# An antibody Fv against PqqD, mutation by mutation

The starting design was an antibody Fv set against a helical face of coenzyme PQQ synthesis protein D (PqqD) from Actinomycetes.

Target: MTLSSDVTVTDTGTGMVLLNERTGRYWTLNGTGRTVVRALMSGRPVQDAVDELTTLHPAYAERVAEDVEALLTSLVEAKVVLS

Starting design: VH: EVQLVQSGAEVKKPGESLKISCKGSGYTFTDYWIGWVRQMPGKGLEWMGIIFPDDSDTRYSPSFQGQVTISADKSISTAYLQWSSLKASDTAMYYCARGGDIPRFLSGLGYWGQGTLVTVSS VL: QSVLTQPPSVSGAPGQRVTISCTGSSSNIGTFLGVHWYQQLPGTAPKLLIYGDNNRPSGVPDRFSGSKSGTSASLAITGLQSEDEADYYCQSYDGSSRRRVFGGGTKLTVL

Modelled complex:
Amino acid sequence: MTLSSDVTVTDTGTGMVLLNERTGRYWTLNGTGRTVVRALMSGRPVQDAVDELTTLHPAYAERVAEDVEALLTSLVEAKVVLS
Amino acid sequence: EVQLVQSGAEVKKPGESLKISCKGSGYTFTDYWIGWVRQMPGKGLEWMGIIFPDDSDTRYSPSFQGQVTISADKSISTAYLQWSSLKASDTAMYYCARGGDIPRFLSGLGYWGQGTLVTVSS
Amino acid sequence: QSVLTQPPSVSGAPGQRVTISCTGSSSNIGTFLGVHWYQQLPGTAPKLLIYGDNNRPSGVPDRFSGSKSGTSASLAITGLQSEDEADYYCQSYDGSSRRRVFGGGTKLTVL
Repeated sequence: MTLSSDVTVTDTGTGMVLLNERTGRYWTLNGTGRTVVRALMSGRPVQDAVDELTTLHPAYAERVAEDVEALLTSLVEAKVVLS
Repeated sequence: EVQLVQSGAEVKKPGESLKISCKGSGYTFTDYWIGWVRQMPGKGLEWMGIIFPDDSDTRYSPSFQGQVTISADKSISTAYLQWSSLKASDTAMYYCARGGDIPRFLSGLGYWGQGTLVTVSS
Repeated sequence: QSVLTQPPSVSGAPGQRVTISCTGSSSNIGTFLGVHWYQQLPGTAPKLLIYGDNNRPSGVPDRFSGSKSGTSASLAITGLQSEDEADYYCQSYDGSSRRRVFGGGTKLTVL
């Protein structure tokens, strides 16, 4: 699972902007989306992003895992992430 | 040693209510998801739903939403499955199961109760 | 029908290798939440055999292994023994319905 080569990433510190340079479409991601995309760009497993996101609220770990999966599904559907 | 001990077999009539139990021991009950699985006679396994006992976050498979209630009493380390009005089609074996060894993540169902046979006949 | 498709039955002789398939889609088998496998011996509760595609819980022999490719998962059993005669179920998260689902099950007969 990798970012499309058409996509440029701008890290805003509290979030992230993804630009498809071929189509001109862009997406804004919050801190959750930023954490997931940073893990993918670093070649780390998605579970590392889930673990990071649950550090403050470990009781939510499974809910975060499901939300991250939903986010990944959206990014793949938008051709931002290739699986 | 992780154990899930379920309440005994039940013989009921259609329209009656029922609450069956699943008592966990040998682990921190509030750290793990508990799931319920139905197996009708001669059939496969069906996912009914899960509960996180610490905050009672409960999620149902769509075909069981509104048909059963999953609950937990964390003070006695016990999860419950209940019906307000049983149907003959509720005749089945019901298993409770706990998630795997990583706290708070469901993953696979790592530990299973012995099952509670519920027979509903008119 | 289950959204996860398993063959209804497979068979093998003692000592042989058998495989059991579980076929689904990118919204279930293809998710990072993993595929799990369960063994149900006759008259007993299910037992977790494989979790997260290819991990064995403590106490499960290494002759049981799991794998996944795209939208299909496989359970392999080598050195088949008579006590392996059981029903085997795959299980996955299903993103399209936002629930967990079991495959329909596979009966393994040991000749």

All structures and binding outcomes here were computed, not measured. H: and L: mark the binder's heavy and light chains, each numbered sequentially, and unprefixed residues belong to the target.

The binder lay across an acidic stretch formed by Glu62, Glu66 and Glu69. L:Arg100 paired with the first two, while H:Asp55 and H:Asp57 paired with nearby Arg63. Alongside these charges, L:Phe32 rested on a hydrophobic patch that included Val46 and Leu72, and H:Phe105 met Val50 and Ala61.

## Design 1: L:R100F

Once L:R100F was made, the binder was predicted to grip more loosely than the start. In CDR-L3, the arginine had formed salt bridges with Glu62 and Glu66. Phenylalanine could not be placed reliably, but losing the positive charge was a plausible cause.

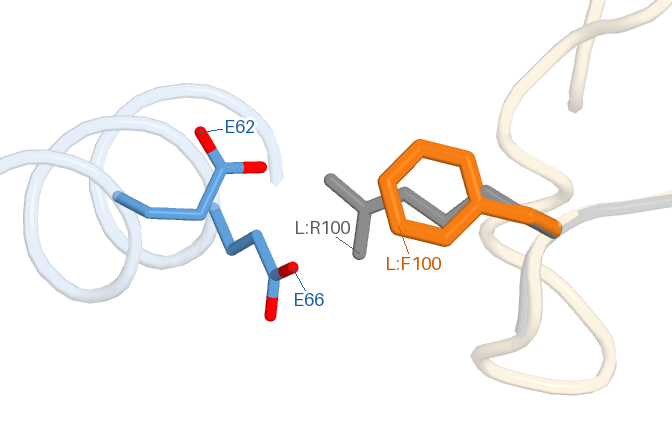
L:R100F is overlaid on the earlier pose, with the old side chain gray, the new one orange, and the target's Glu62 and Glu66 blue. Only one of the repeated predictions is pictured each time, with dashes for its possible hydrogen bonds; the description keeps to bonds found in a majority of the models.

## Design 2: L:R100Y

Given L:R100Y, the binder was expected to bind worse, and the start remained the running best. This pose was also uncertain. Tyrosine can donate a hydrogen bond, but its neutral hydroxyl apparently could not replace a charge shared between Glu62 and Glu66.

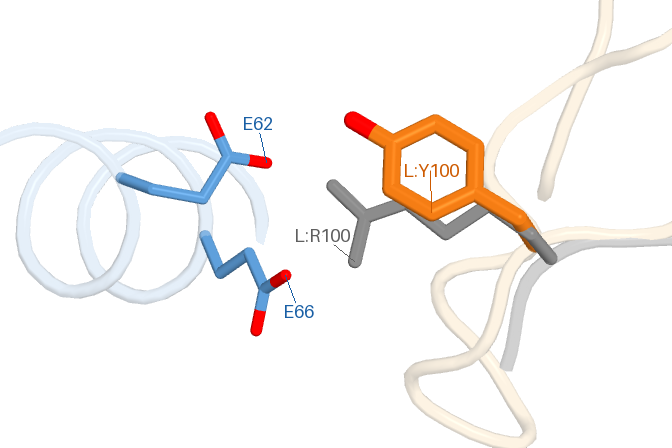
L:R100Y is overlaid on the earlier pose beside Glu62 and Glu66.

## Design 3: L:T31R

Introducing L:T31R lowered predicted binding. The CDR-L1 threonine had rested against Glu69. Arginine might seem a natural partner for that glutamate, but no dependable pose emerged, and the contacts left the loss unexplained.

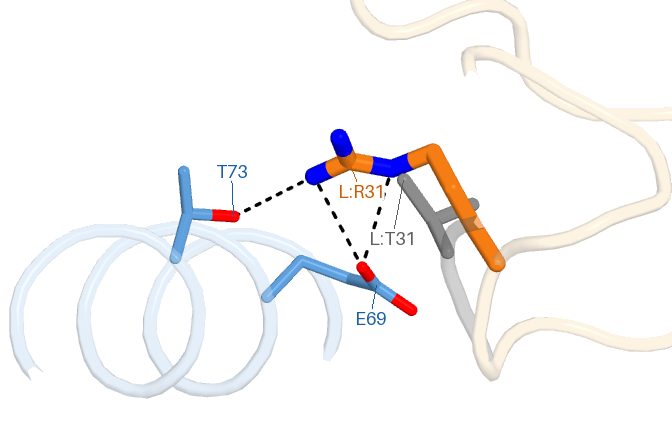
L:T31R is shown with Glu69 and Thr73.

## Design 4: L:S96R

L:S96R, in CDR-L3, strengthened predicted binding and was carried forward. Serine had made no lasting contact, whereas arginine formed a salt bridge with Glu77. Its length and charge probably let it recruit an unused acidic residue without sacrificing an existing contact.

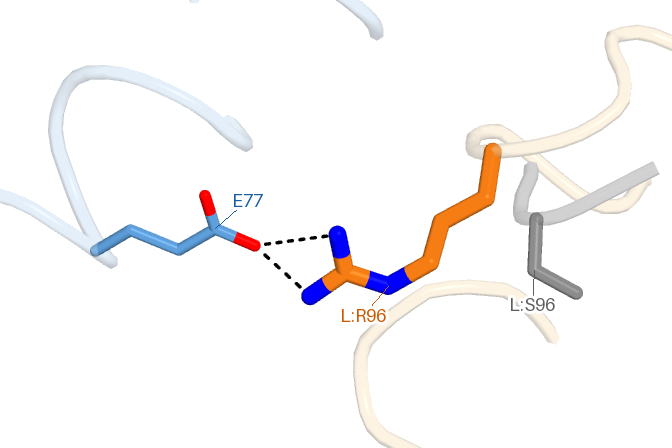
L:S96R is shown with Glu77.

## Design 5: H:F105Y

With H:F105Y in place, the modelled grip was tighter than that of the running best, and the mutation was kept. The CDR-H3 ring still met Val50 and Ala61, but now also touched Gln47, Glu62 and Ala65 and hydrogen-bonded to Asp51. Tyrosine plausibly suited this mix of nonpolar and polar neighbours.

Elsewhere, L:Phe32 reached Gln47 and L:Tyr93 gained a hydrogen bond to the Glu66 backbone, while H:Leu106 lost its packing against Glu62.

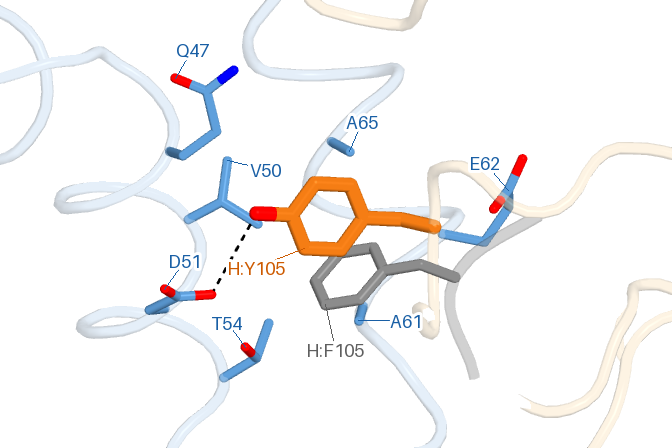
H:F105Y is shown among Gln47, Val50, Asp51, Ala61, Glu62 and Ala65.

## Design 6: L:G95L

When given L:G95L, the binder was predicted to bind far worse. This CDR-L3 glycine had only grazed Glu69, Ala70 and Thr73, and the leucine variant had no trustworthy pose. There may have been no room for a side chain, or the loop may have needed backbone angles that glycine adopts most easily.

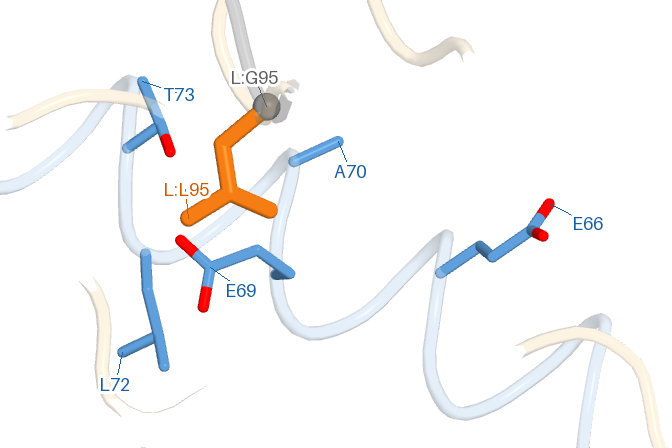
L:G95L is overlaid on the earlier pose near Glu69, Ala70 and Thr73.

## Design 7: H:R59Q

Introducing H:R59Q sharply lowered computed binding. In the running best, this CDR-H2 arginine bridged to Glu66 and Asp67 while lying against the similarly charged Arg63. Glutamine's placement was unresolved, but losing the salt bridges probably outweighed any relief from repulsion.

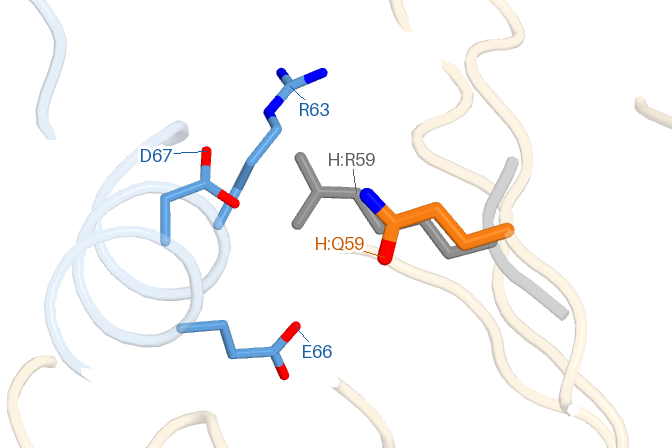
H:R59Q is overlaid on the earlier pose beside Arg63, Glu66 and Asp67.

## Design 8: H:D57Y

H:D57Y, also in CDR-H2, weakened predicted binding. Tyrosine still leaned on Arg63 but gave up aspartate's salt bridge, and H:Phe52 and H:Arg59 lost contact with that arginine. H:Phe52 gained contact with Tyr60 and L:Arg98 paired with Asp67, which apparently did not compensate.

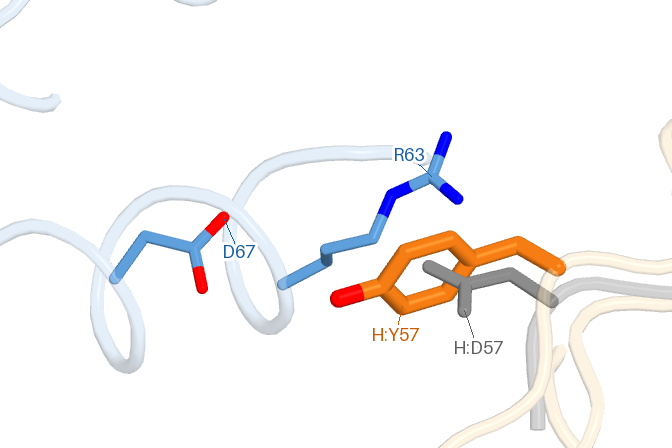
H:D57Y is shown with Arg63 and Asp67.

## Design 9: H:W33G

Once H:W33G was made, the binder was predicted to hold the target more tightly, and it became the running best. The CDR-H1 tryptophan had pressed against Glu62, whereas glycine hydrogen-bonded to it through the backbone. H:Phe52 also gained contact with Glu62, and H:Ser107 touched and hydrogen-bonded to Glu66.

Meanwhile, H:Arg59 lost both its Glu66 salt bridge and its like-charge approach to Arg63, and H:Tyr105 left Val50. Removing the bulky ring may have let the glutamates settle against better polar partners.

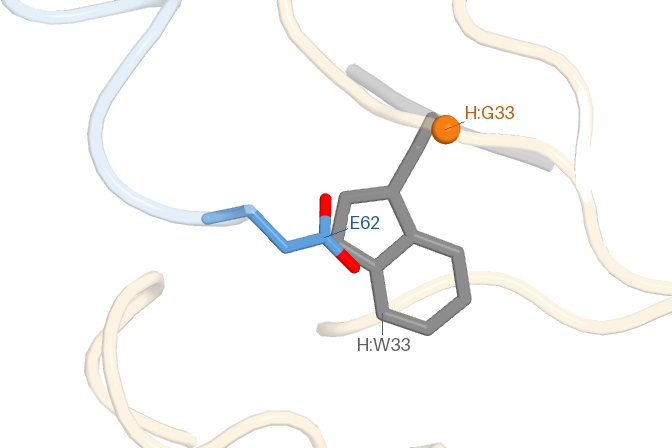
H:W33G is shown with Glu62.

## Design 10: H:I50N

Given H:I50N, the binder was expected to bind worse. The CDR-H2 isoleucine had only brushed Glu62, and asparagine made no stable contact. However, H:Ser107 lost Glu66, and H:Arg104 lost its hydrogen bond to the Pro58 backbone. The hydrophobic isoleucine may therefore have helped position CDR-H3.

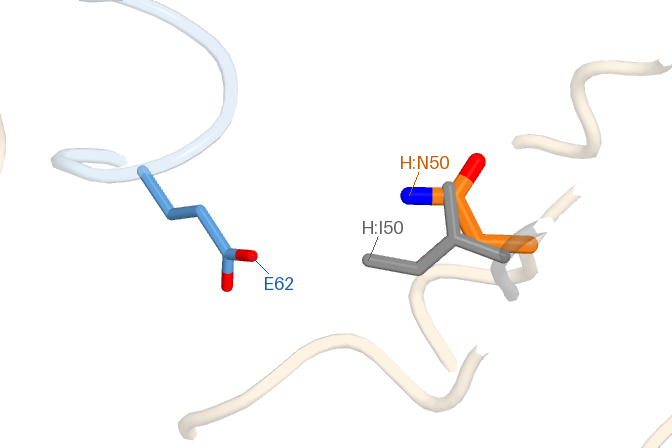
H:I50N is shown with Glu62.

## Design 11: H:D31I

Introducing H:D31I left predicted binding about the same, so it was not kept. In CDR-H1, isoleucine packed against Ala59, which aspartate had only skimmed, and H:Asp57 added packing against Arg63. These extra contacts seemed to matter little.

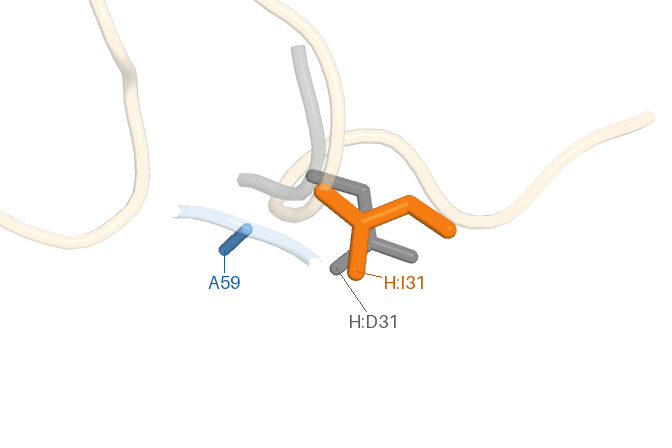
H:D31I is shown with Ala59.

## Design 12: L:Y93R

L:Y93R, in CDR-L3, greatly weakened modelled binding. Tyrosine had lain across Glu66 and Glu69 and hydrogen-bonded to the Glu66 backbone. Arginine still touched Glu66 and formed a salt bridge with it, as did H:Arg59, but H:Ser107 and L:Leu33 lost their contacts there.

Even with H:Tyr105 regaining Val50 and Asp51, charge pairing apparently could not replace the fit of the ring and its hydrogen bond.

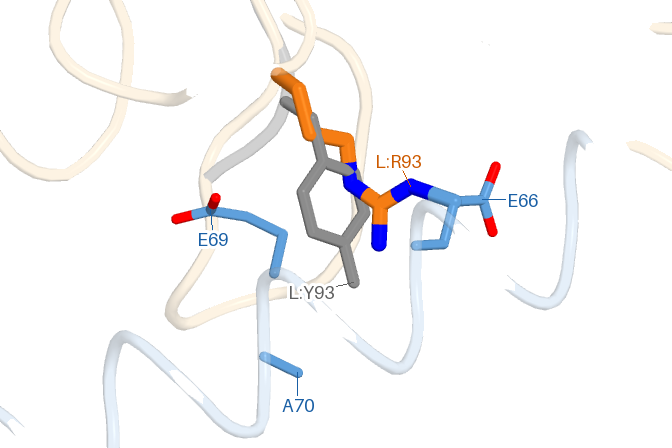
L:Y93R is shown with Glu66, Glu69 and Ala70.

## Design 13: H:D54R

After H:D54R, the predicted grip was about as tight as that of the running best, which stayed unchanged. The CDR-H2 aspartate had made only glancing contact with Tyr60 and Arg63. Arginine settled against Tyr60 while H:Ser107 lost its Glu66 hydrogen bond, perhaps an even trade.

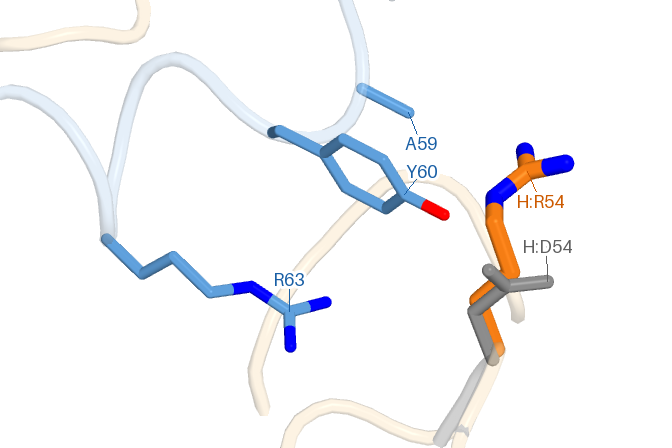
H:D54R is shown with Ala59, Tyr60 and Arg63.

## Design 14: L:F32G

When given L:F32G, the binder was computed to bind far worse. The CDR-L1 ring had covered Val46, Val50, Ala65, Val68, Glu69 and Leu72, and glycine held none of them steadily. The pose shifted, with H:Arg104 losing its Pro58 hydrogen bond and H:Ser107 leaving Glu66, although H:Arg59 regained that glutamate. The phenylalanine had probably served as a hydrophobic anchor.

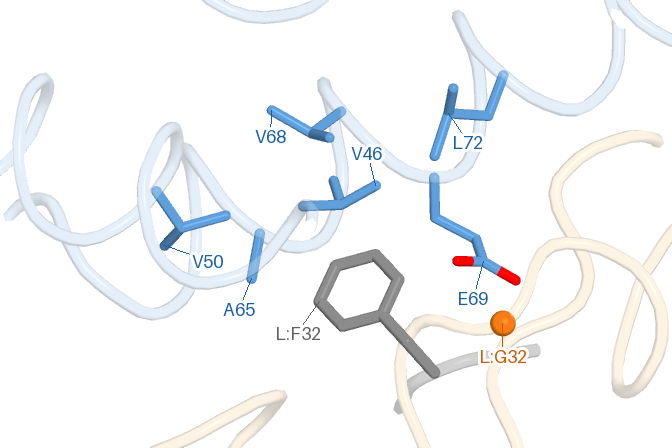
L:F32G is shown among Val46, Val50, Ala65, Val68, Glu69 and Leu72.

## Design 15: H:Y105W

Introducing H:Y105W left predicted binding essentially intact, and tyrosine was retained. In the running best, tyrosine packed only against Gln47. Tryptophan added Val50, Ala61 and Ala65, but the hydrogen bonds from H:Arg104 to Pro58 and H:Ser107 to Glu66 disappeared, possibly cancelling the gain.

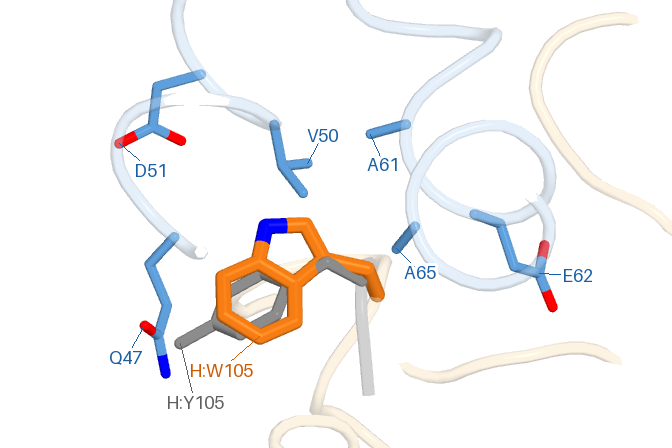
H:Y105W is shown among Gln47, Val50, Ala61 and Ala65.

## The overall best design

The best design combined L:S96R, H:F105Y and H:W33G. It was predicted to bind far better than the start, with moderate confidence in its modelled interface.

Final design: VH: EVQLVQSGAEVKKPGESLKISCKGSGYTFTDYGIGWVRQMPGKGLEWMGIIFPDDSDTRYSPSFQGQVTISADKSISTAYLQWSSLKASDTAMYYCARGGDIPRYLSGLGYWGQGTLVTVSS VL: QSVLTQPPSVSGAPGQRVTISCTGSSSNIGTFLGVHWYQQLPGTAPKLLIYGDNNRPSGVPDRFSGSKSGTSASLAITGLQSEDEADYYCQSYDGRSRRRVFGGGTKLTVL

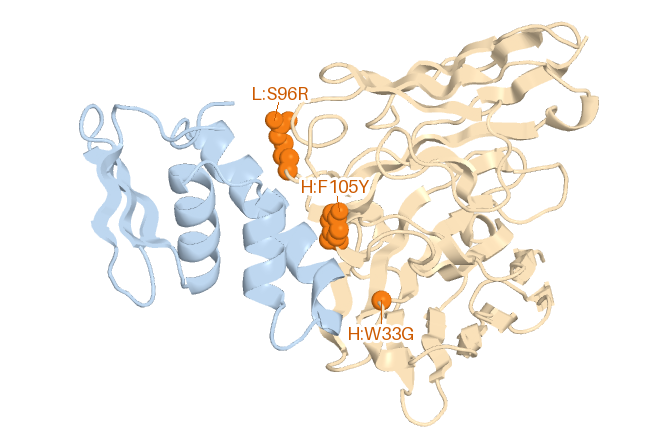
The final complex shows the target in pale blue and the binder in pale orange, with side chains that differ from the start as orange spheres.

## What this target wants from a binder

The predictions favored a hydrophobic anchor accompanied by well-placed charges. L:Phe32 covered the nonpolar patch, and L:Tyr93 supplied a ring and a hydrogen bond at Glu66. L:Arg100 paired with Glu62 and Glu66, H:Arg59 with Asp67, and L:Arg96 with Glu77, while Arg63 was best met by the acidic H:Asp57.

They also favored glycine over the bulky alternatives tried at H:33 and L:95, isoleucine over asparagine at H:50, and tyrosine or tryptophan at H:105. The changes to avoid were removing the anchor, neutralizing the paired charges, and adding arginine merely because a glutamate lay nearby. Arginine improved predicted binding where it replaced an idle serine, but lowered it at L:31 and L:93, whose side chains already fitted against the target.